Side-chain replacements in an antibody Fv modelled against a bacterial LacI-family regulatory protein

Target, a bacterial LacI-family regulatory protein (possibly a single domain): MSDWLTLLSQAVSASSRTKVAKELGVSRPSISLLLAGKYPGNTGRMAARIVERYARVVCPHTGKSVAPEHCRRLCGPVPTSSPAALRQWRACQACPNNPNANGKENAPCSPAKSPAP

Starting Fv: VH: QVQLVQSGGEVKKPGASVKVSCKASGYTSTDLAFSWVRQAPGQGLEWMGWIIPYNGLTNYEQKFQGRVTMTTDTSTGTAYMELRSLTSDDTAVYYCARGEPYIVLIGPGGAMDVWGQGTTVTVSS VL: DIQLTQSPDSLAVSLGERATINCKSSQSLYLSIFGRNFLAWYQQKPGQPPKLLIYWASTRASGVPDRFSGSGSGTDFTLTISSLQAEDVAVYYCQQTFNPRLTFGGGTKVDIK

Here is the predicted structure of the unmutated complex.
């Protein structure tokens, strides 16, 4: 099962198909078809919407809700754009919410392979 | 620093109801659930359900459906758990708990990093 | 719902020796988009509420001594106490946070031999 279907299933388990359909701006039958693997047509837009809505992490340094991919990218090259970008990057190398973190603020972590669509 | 303080222990007769309160103080994320967990004497931990304070969304363990009601009072930062139609099998310590604010996933958000002190409910004739 | 099976039910370990507790899940707790396994470990001493030790399978909670470590992925998880201290006598529980309908393992009692 792909990650976005798992997220959809978890969201439905936490509330209901009706409430999840409202949150995603789709019909309840669409949710049922998606979960059954019978949704007609391309699921790319729906998958992106589900990930954007339900796959969020609170950054302990900013207090803002962000996508996990945002945190993963902060294990990339040391930023040269500003001192603020460097401070954020340094904090993220050891952040427990960053899936790629190495536990050391002053040592670069490496981006992990992104999940397959 | 979040602290959870629960109401005092209670002795009930079979068929009665109990309502346990859990007052939160300190920093609290509005996206985090309050979970209720009970533990019968000498037994393990049993999840009962959770409630999200800002929208009142609840999720109850199946065995408590129809007998439990969880509510919050956001003006006082207090969560409540009411269990109805009590039997001797409901004798337990009842805990409230809160998850960590560093995951915003559906439901409780994460592991339970803050626990109340527990409320002992004894059901006897 | 996700079932968690802990083993052993109890163990006795000499002071300073390693204690190993296993937790097996009925389904994978891994989500690649987060890069995490949604499993937690708790310590509970008599008369006290549970205390969080480990979250995301391997991340120590604040204030938890280095002798506690978590490992494993997918369905098989381990809590290790590398050098058992007298204060570590407790019951230990695993918990999954993968599904919003939360579940606990049955617990493992750790005593000093």
């Amino acid at each position: 099962m792909s990650d976005w279907l798992t997220l959809l299933s978890q969201a439905v388990s936490a509330s209901s198909r009706t409430k999840v359909a409202k949150e995603l701006g789709v019909s309840r039958p669409s949710i049922s078809l998606l979960l059954a693997g019978k949704y007609p047509g391309n699921t790319g837009r729906m998958a992106a919407r589900i990930v954007e809505r339900y796959a969020r992490v609170v950054c302990p340094h900013t207090g803002k809700s962000v996508a996990p991919e945002h945190c993963r990218r902060l294990c990339g090259p040391v930023p040269t754009s500003s001192p603020a970008a460097l401070r954020q990057w340094r904090a993220c190398q050891a952040c427990p919410n960053n899936p790629n973190a190495n536990g050391k603020e002053n040592a670069p972590c490496s981006p992990a392979k992104s999940p397959a669509p | 620093q979040v602290q959870l303080v629960q109401s005092g222990g209670e002795v009930k007769k079979p068929g009665a109801s109990v309502k346990v309160s859990c007052k939160a103080s300190g920093y609290t994320s509005t996206d985090l659930a309050f979970s209720w967990v009970r533990q019968a004497p000498g037994q393990g931990l049993e999840w009962m359900g959770w409630i999200i304070p800002y929208n009142g969304l609840t999720n109850y363990e199946q065995k408590f459906q129809g007998r439990v009601t969880m509510t919050t009072d956001t003006s006082t930062g207090t969560a409540y758990m009411e269990l109805r139609s009590l039997t001797s099998d409901d004798t337990a310590v009842y805990y409230c708990a809160r998850g960590e604010p560093y995951i915003v996933l559906i439901g409780p958000g994460g592991a339970m990093d803050v626990w109340g002190q527990g409320t002992t409910v004894t059901v006897s004739s | 719902d996700i079932q968690l099976t802990q083993s052993p039910d109890s163990l006795a370990v000499s002071l300073g020796e390693r204690a190993t507790i296993n937790c097996k899940s009925s389904q994978s707790l891994y989500l690649s988009i987060f890069g995490r396994n949604f499993l937690a470990w708790y310590q509970q001493k008599p008369g006290q509420p549970p205390k969080l030790l480990i979250y995301w399978a391997s991340t120590r909670a604040s204030g938890v001594p280095d002798r506690f470590s978590g490992s494993g992925s997918g369905t098989d998880f381990t809590l290790t106490i590398s050098s058992l201290q007298a204060e570590d006598v407790a019951v230990y529980y695993c918990q999954q946070t993968f599904n919003p309908r939360l579940t606990f393992g049955g617990g493992t009692k750790v005593d000093i031999k």

Computation, not experiment, underlies every structure and effect on binding reported here. Numbering is sequential along each chain. The prefixes H: and L: mark the binder's heavy and light chains, and unprefixed residues belong to the target.

The site combines a helical stretch from Asp3 to Ser15, a largely nonpolar patch around Val51, Ala55, Val57 and Pro68, and a loop containing Pro96. CDR-H2 and CDR-L3 meet the helical stretch, CDR-H3 reaches both that stretch and Arg56, CDR-L1 spans all three regions, and CDR-L2 rests on the loop. The starting Fv is the first lead.

Mutant 1. H:Leu105 to Phe, L:Ser32 to Arg and L:Phe98 to Gly are assessed together against the current lead, and predicted binding is much worse. In the lead, H:Leu105 only grazes Gln10, L:Ser32 hydrogen-bonds to Asp3 and Arg72, and L:Phe98 packs against Thr6 while its backbone bonds to Gln10. The mutant has no reliable pose. Losing the ring or crowding the serine site could each contribute.

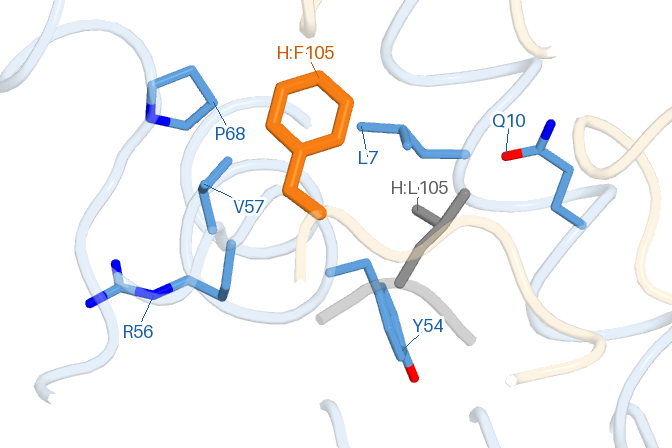
H:Leu105 to Phe near Gln10 and Tyr54, with old side chains gray, new ones orange and target residues blue. Each close-up shows one of several predicted models, with close polar atoms joined by dashes; the discussion ignores those that don't recur across predictions.

Mutant 2. H:Tyr102 to Asp, L:Phe34 to Tyr and L:Arg36 to Tyr give a far poorer predicted binder, with no clear binding mode. H:Tyr102 is peripheral in the lead, but L:Phe34 lies against Ala55, Val57 and Pro68, where a hydroxyl may be unwelcome. L:Arg36 hydrogen-bonds to the backbone of Pro96 and Asn98, a pattern tyrosine is unlikely to reproduce.

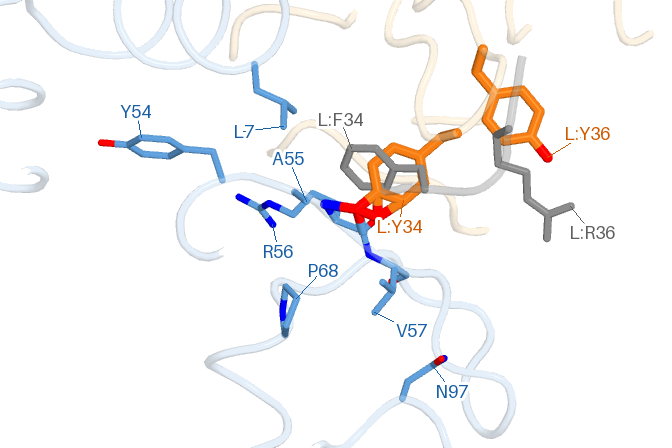
L:Phe34 to Tyr and L:Arg36 to Tyr, with Ala55, Val57, Pro68 and Asn97.

Mutant 3. With H:Val104 to Asp and L:Gly35 to Phe, the modelled interface is likely much weaker than the current lead's. H:Val104 packs against Arg56 and pairs with it backbone to backbone, while L:Gly35 skirts Arg72 and Pro99. Aspartate might seem to suit an arginine, yet no dependable pose emerges. The new charge, the added bulk in CDR-L1, or both may be responsible.

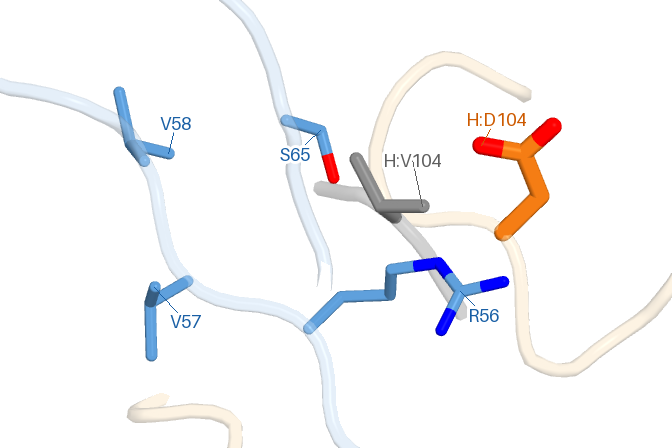
H:Val104 to Asp beside Arg56, Val57 and Val58.

Mutant 4. Swap L:Thr59 to Tyr and the Fv becomes a stronger predicted binder. This CDR-L2 threonine hardly reaches Pro96, whereas tyrosine packs against both Pro96 and Gly103. Aromatic rings sit well on proline, and the added coverage appears to outweigh the loss of H:Val104 packing against Arg56. The mutant becomes the current lead.

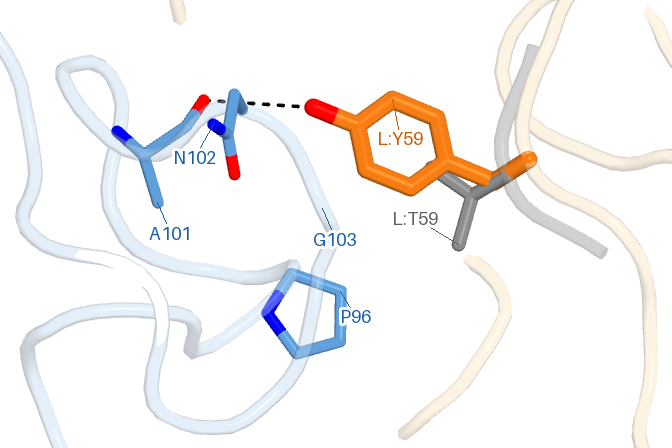
L:Thr59 to Tyr beside Pro96 and Gly103.

Mutant 5. For H:Ile106 to Asp, predicted binding strength falls far below that of the current lead. The CDR-H3 isoleucine, initially against Gln10, Ala11, Ala14 and Tyr54, contacts Val58 in this lead. The mutant cannot be placed with confidence. Both surroundings are substantially nonpolar, so the cost of shielding a carboxylate from water is a plausible cause.

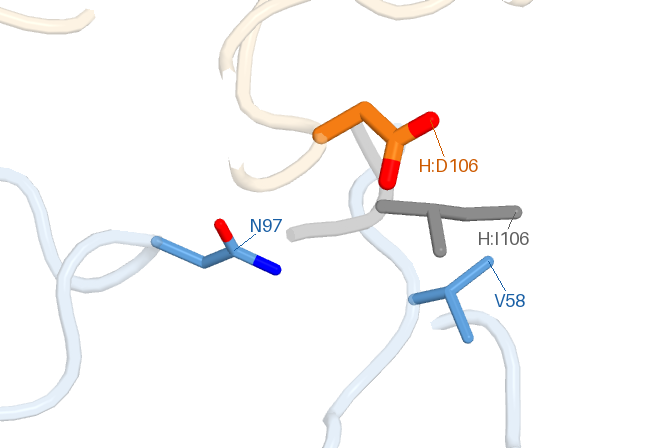
H:Ile106 to Asp, with Val58 and Asn97.

Mutant 6. With H:Asp31 to Lys, H:Ile106 to Pro and L:Tyr55 to Trp, the modelled hold on the target is firmer than the current lead's. Position H:31 makes no steady contact in either form. H:Pro106 packs against Gln10, Ala11 and Tyr54 instead of Val58, and the framework residue L:Trp55 retains the contact with Pro96. H:Tyr102 also gains backbone hydrogen bonds to Val58 and Asn97 and packing against Pro60. Proline may reshape CDR-H3, and tryptophan offers a broader ring, but their contributions are not separated. All three replacements enter the current lead.

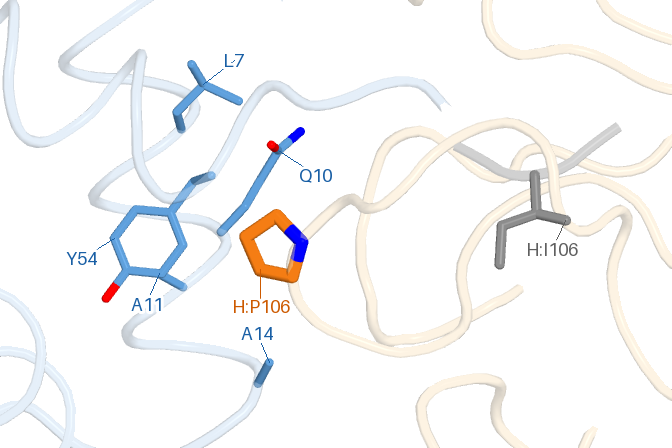
H:Ile106 to Pro among Gln10, Ala11, Ala14 and Tyr54.

Mutant 7. L:Ser32 to Met, L:Ile33 to Arg and L:Tyr59 to Phe are compared jointly with the current lead, and computed binding is much worse, without a credible pose. Methionine lacks the hydroxyl that bonds to Asp3. Arginine brings charge to where L:Ile33 packs against Asp3, Val51, Ala55 and Pro68. Phenylalanine keeps a ring for Pro96, so the CDR-L1 replacements are the likelier causes.

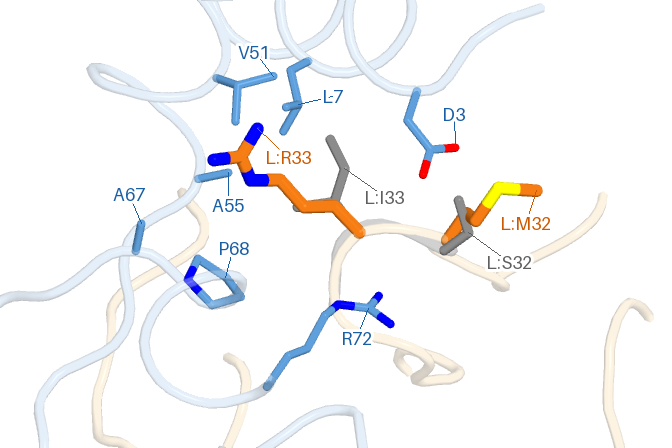
L:Ile33 to Arg and L:Ser32 to Met, with Asp3, Val51, Ala55 and Arg72.

Mutant 8. H:Val104 to Tyr with L:Gly35 to Asn yields a better predicted binder. H:Tyr104 gives up the valine's contacts with Arg56 and packs against Ala14 and Tyr54. L:Asn35 packs against Pro99 and hydrogen-bonds to its backbone, which glycine only brushed. H:Tyr102 loses its recently gained contacts. Unlike the pair in mutant 3, an uncharged ring and a small amide seem to fit, though neither can be credited alone. Both are carried into the current lead.

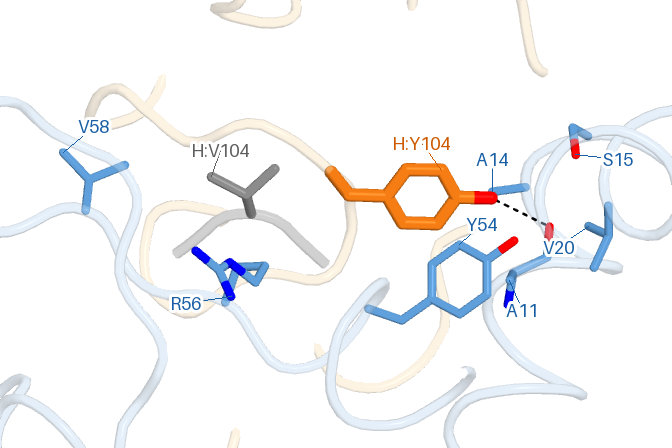
H:Val104 to Tyr, with Ala14, Tyr54 and Arg56.

Mutant 9. With H:Tyr102 to Asn and H:Leu105 to Val, the modelled interface is likely about equal to the current lead's. Neither original residue makes steady contact. H:Asn102 forms backbone hydrogen bonds to Val58 and Asn97, and H:Val105 lightly touches Tyr54 and Arg56. H:Pro106 regains packing against Ala11 and Tyr54, while H:Tyr104 loses Tyr54. The gains and losses may cancel, and the lead is kept.

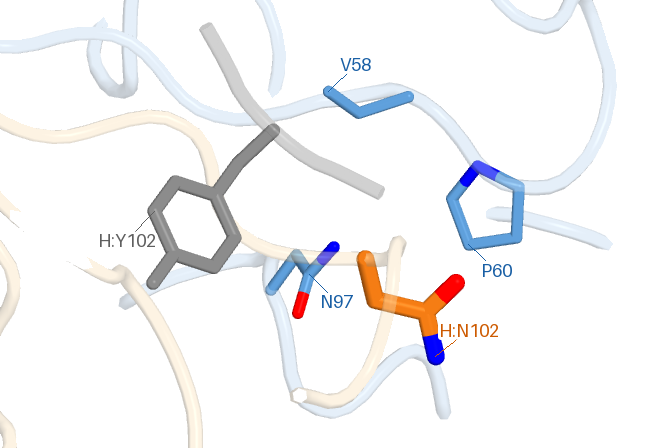
H:Tyr102 to Asn near Val58, Pro60 and Asn97.

Mutant 10. Introduce H:Asn59 to Arg, L:Ile33 to Ser and L:Phe98 to Asn, and the Fv is expected to bind far more weakly. No reliable pose remains. In the lead, H:Asn59 hydrogen-bonds to the Ser13 backbone, at a distance that may not suit arginine. The other replacements put small polar groups in place of hydrophobic ones that cover Val51 and Ala55 (L:Ile33) and Thr6 (L:Phe98).

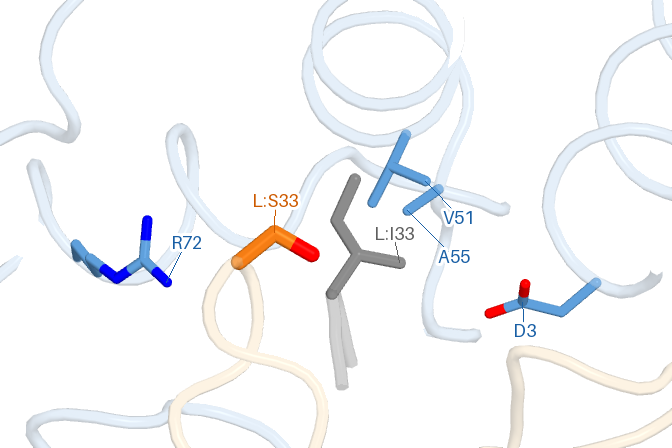
L:Ile33 to Ser, with Asp3, Val51, Ala55 and Arg72.

Mutant 11. For L:Arg36 to Glu, L:Trp55 to Arg and L:Pro100 to Thr, predicted binding is much lower than for the current lead, and the pose is uncertain. L:Arg36 bonds to the backbone of Pro96, Asn98 and Ala101, presumably through their carbonyl oxygens, to which glutamate cannot donate. The mutant also removes a ring from Pro96 and alters the proline resting against Gln10, Ser13 and Ala14. Any of these could matter.

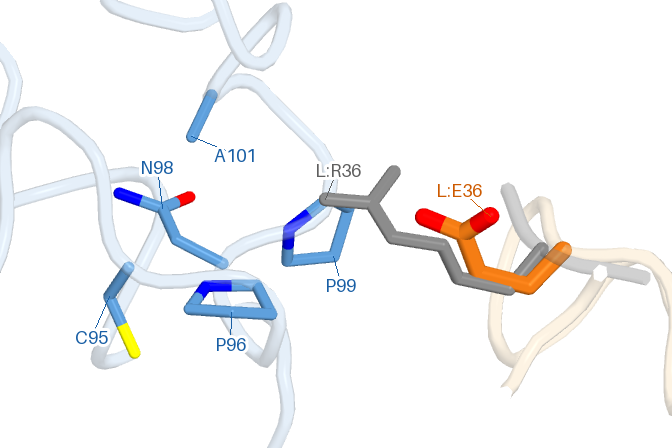
L:Arg36 to Glu beside Pro96, Asn98 and Ala101.

Mutant 12. With H:Thr58 to Gly, L:Ser32 to Arg and L:Phe34 to Val, the modelled hold is far looser than the current lead's, and no orientation is convincing. H:Thr58 makes only marginal contact with Ala14. Arginine could in principle pair with Asp3 but may be too long for the serine's place, and valine probably cannot span Ala55, Val57 and Pro68.

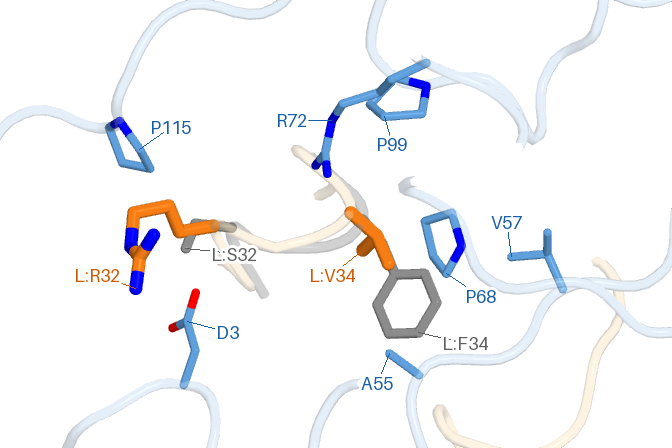
L:Phe34 to Val and L:Ser32 to Arg, with Asp3, Ala55, Val57 and Pro68.

Mutant 13. L:Ser32 to His, L:Arg36 to Glu and L:Asn99 to Leu are evaluated against the current lead, and predicted binding is much worse, with no trustworthy pose. L:Asn99 scarcely touches Ser13 in the lead. Suspicion therefore falls on the bulkier side chain next to Asp3 and the lost hydrogen-bond donors at the Pro96 loop, although neither is isolated.

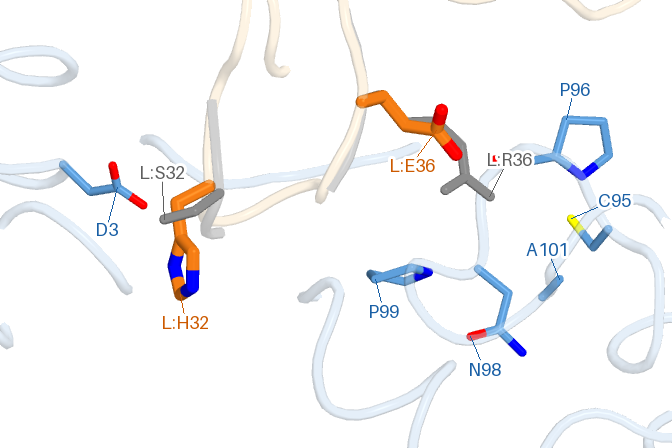
L:Arg36 to Glu and L:Ser32 to His, with Asp3, Pro96, Asn98 and Ala101.

Mutant 14. L:Ile33 to Gly gives a far worse predicted binder that lacks a well-defined pose. The isoleucine packs against Val51 and Ala55, and its backbone bonds to Asp3 and Arg72. Glycine keeps those backbone groups but removes the packing and may loosen the loop. This single replacement suggests that the side chain itself is needed, consistent with mutants 7 and 10.

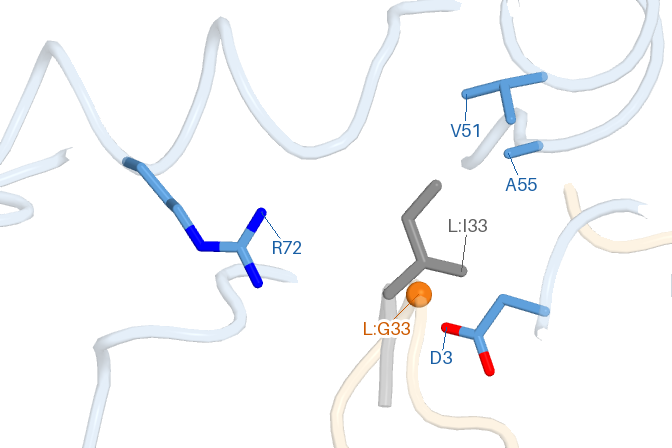
L:Ile33 to Gly, with Asp3, Val51, Ala55 and Arg72.

Mutant 15. With L:Phe34 to Gly, the modelled interface is likely far weaker than the current lead's. The ring covering Ala55, Val57 and Pro68 is gone, and the Fv has no dependable placement. Together with the tyrosine and valine mutants, which carry other replacements, this points to a need for a large, fully nonpolar side chain.

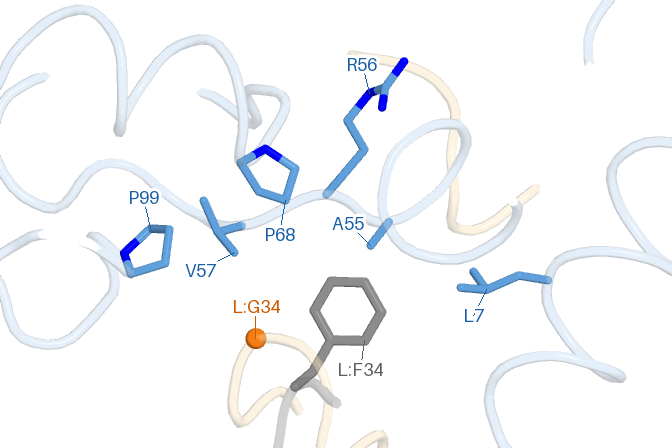
L:Phe34 to Gly beside Ala55, Val57 and Pro68.

Mutant 16. Change L:Leu31 to Arg and the Fv ends up a much weaker predicted binder, with an unresolved pose. Leucine packs against Asp3 and Thr6. A nearby acid evidently does not guarantee a useful salt bridge, and the compact hydrophobic side chain probably fits this helix surface better.

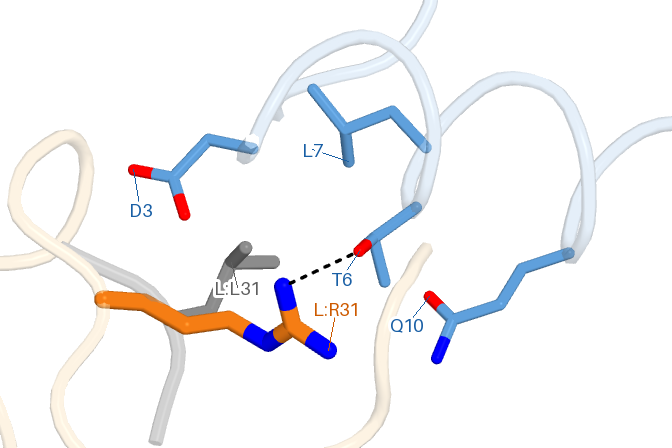
L:Leu31 to Arg near Asp3, Thr6 and Leu7.

The best design overall is mutant 8: VH: QVQLVQSGGEVKKPGASVKVSCKASGYTSTKLAFSWVRQAPGQGLEWMGWIIPYNGLTNYEQKFQGRVTMTTDTSTGTAYMELRSLTSDDTAVYYCARGEPYIYLPGPGGAMDVWGQGTTVTVSS VL: DIQLTQSPDSLAVSLGERATINCKSSQSLYLSIFNRNFLAWYQQKPGQPPKLLIWWASYRASGVPDRFSGSGSGTDFTLTISSLQAEDVAVYYCQQTFNPRLTFGGGTKVDIK

It carries H:Asp31 to Lys, H:Val104 to Tyr, H:Ile106 to Pro, L:Gly35 to Asn, L:Tyr55 to Trp and L:Thr59 to Tyr. Its predicted binding is far better than that of the starting Fv, and its interface is modelled with moderate confidence.

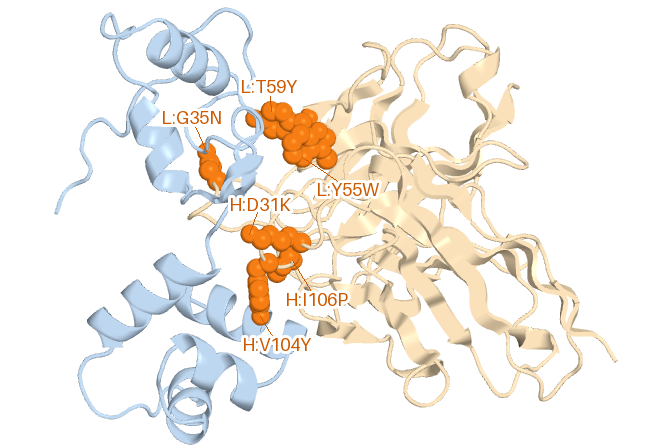
The final complex, with the target pale blue, the binder pale orange and side chains that differ from the start as orange spheres.

The predictions favor a binder anchored by CDR-L1. The clearest preferences are for hydrophobic side chains: L:Leu31 against Asp3 and Thr6, L:Ile33 against Val51 and Ala55, and L:Phe34 across Ala55, Val57 and Pro68. Combined replacements suggest keeping a small hydroxyl at L:32 for Asp3, and donors such as L:Asn35 and L:Arg36 for the backbone of the Pro96 loop. Pro96 itself favors aromatic cover from L:Trp55, L:Trp56 and L:Tyr59, of which only the last is shown to help on its own.

Along the helical stretch, the favored design retains packing from H:Trp50, H:Leu57, L:Phe98 and L:Pro100 and a hydrogen bond from H:Asn59, and adds H:Tyr104 against Ala14 and Tyr54. CDR-H3 contacts shift between designs, and extra hydrogen bonds there need not improve predicted binding. The models disfavor stripping the side chains from L:33 or L:34, placing arginine at L:31 or aspartate at H:106, and, less certainly, enlarging L:32 or reversing the charge at L:36.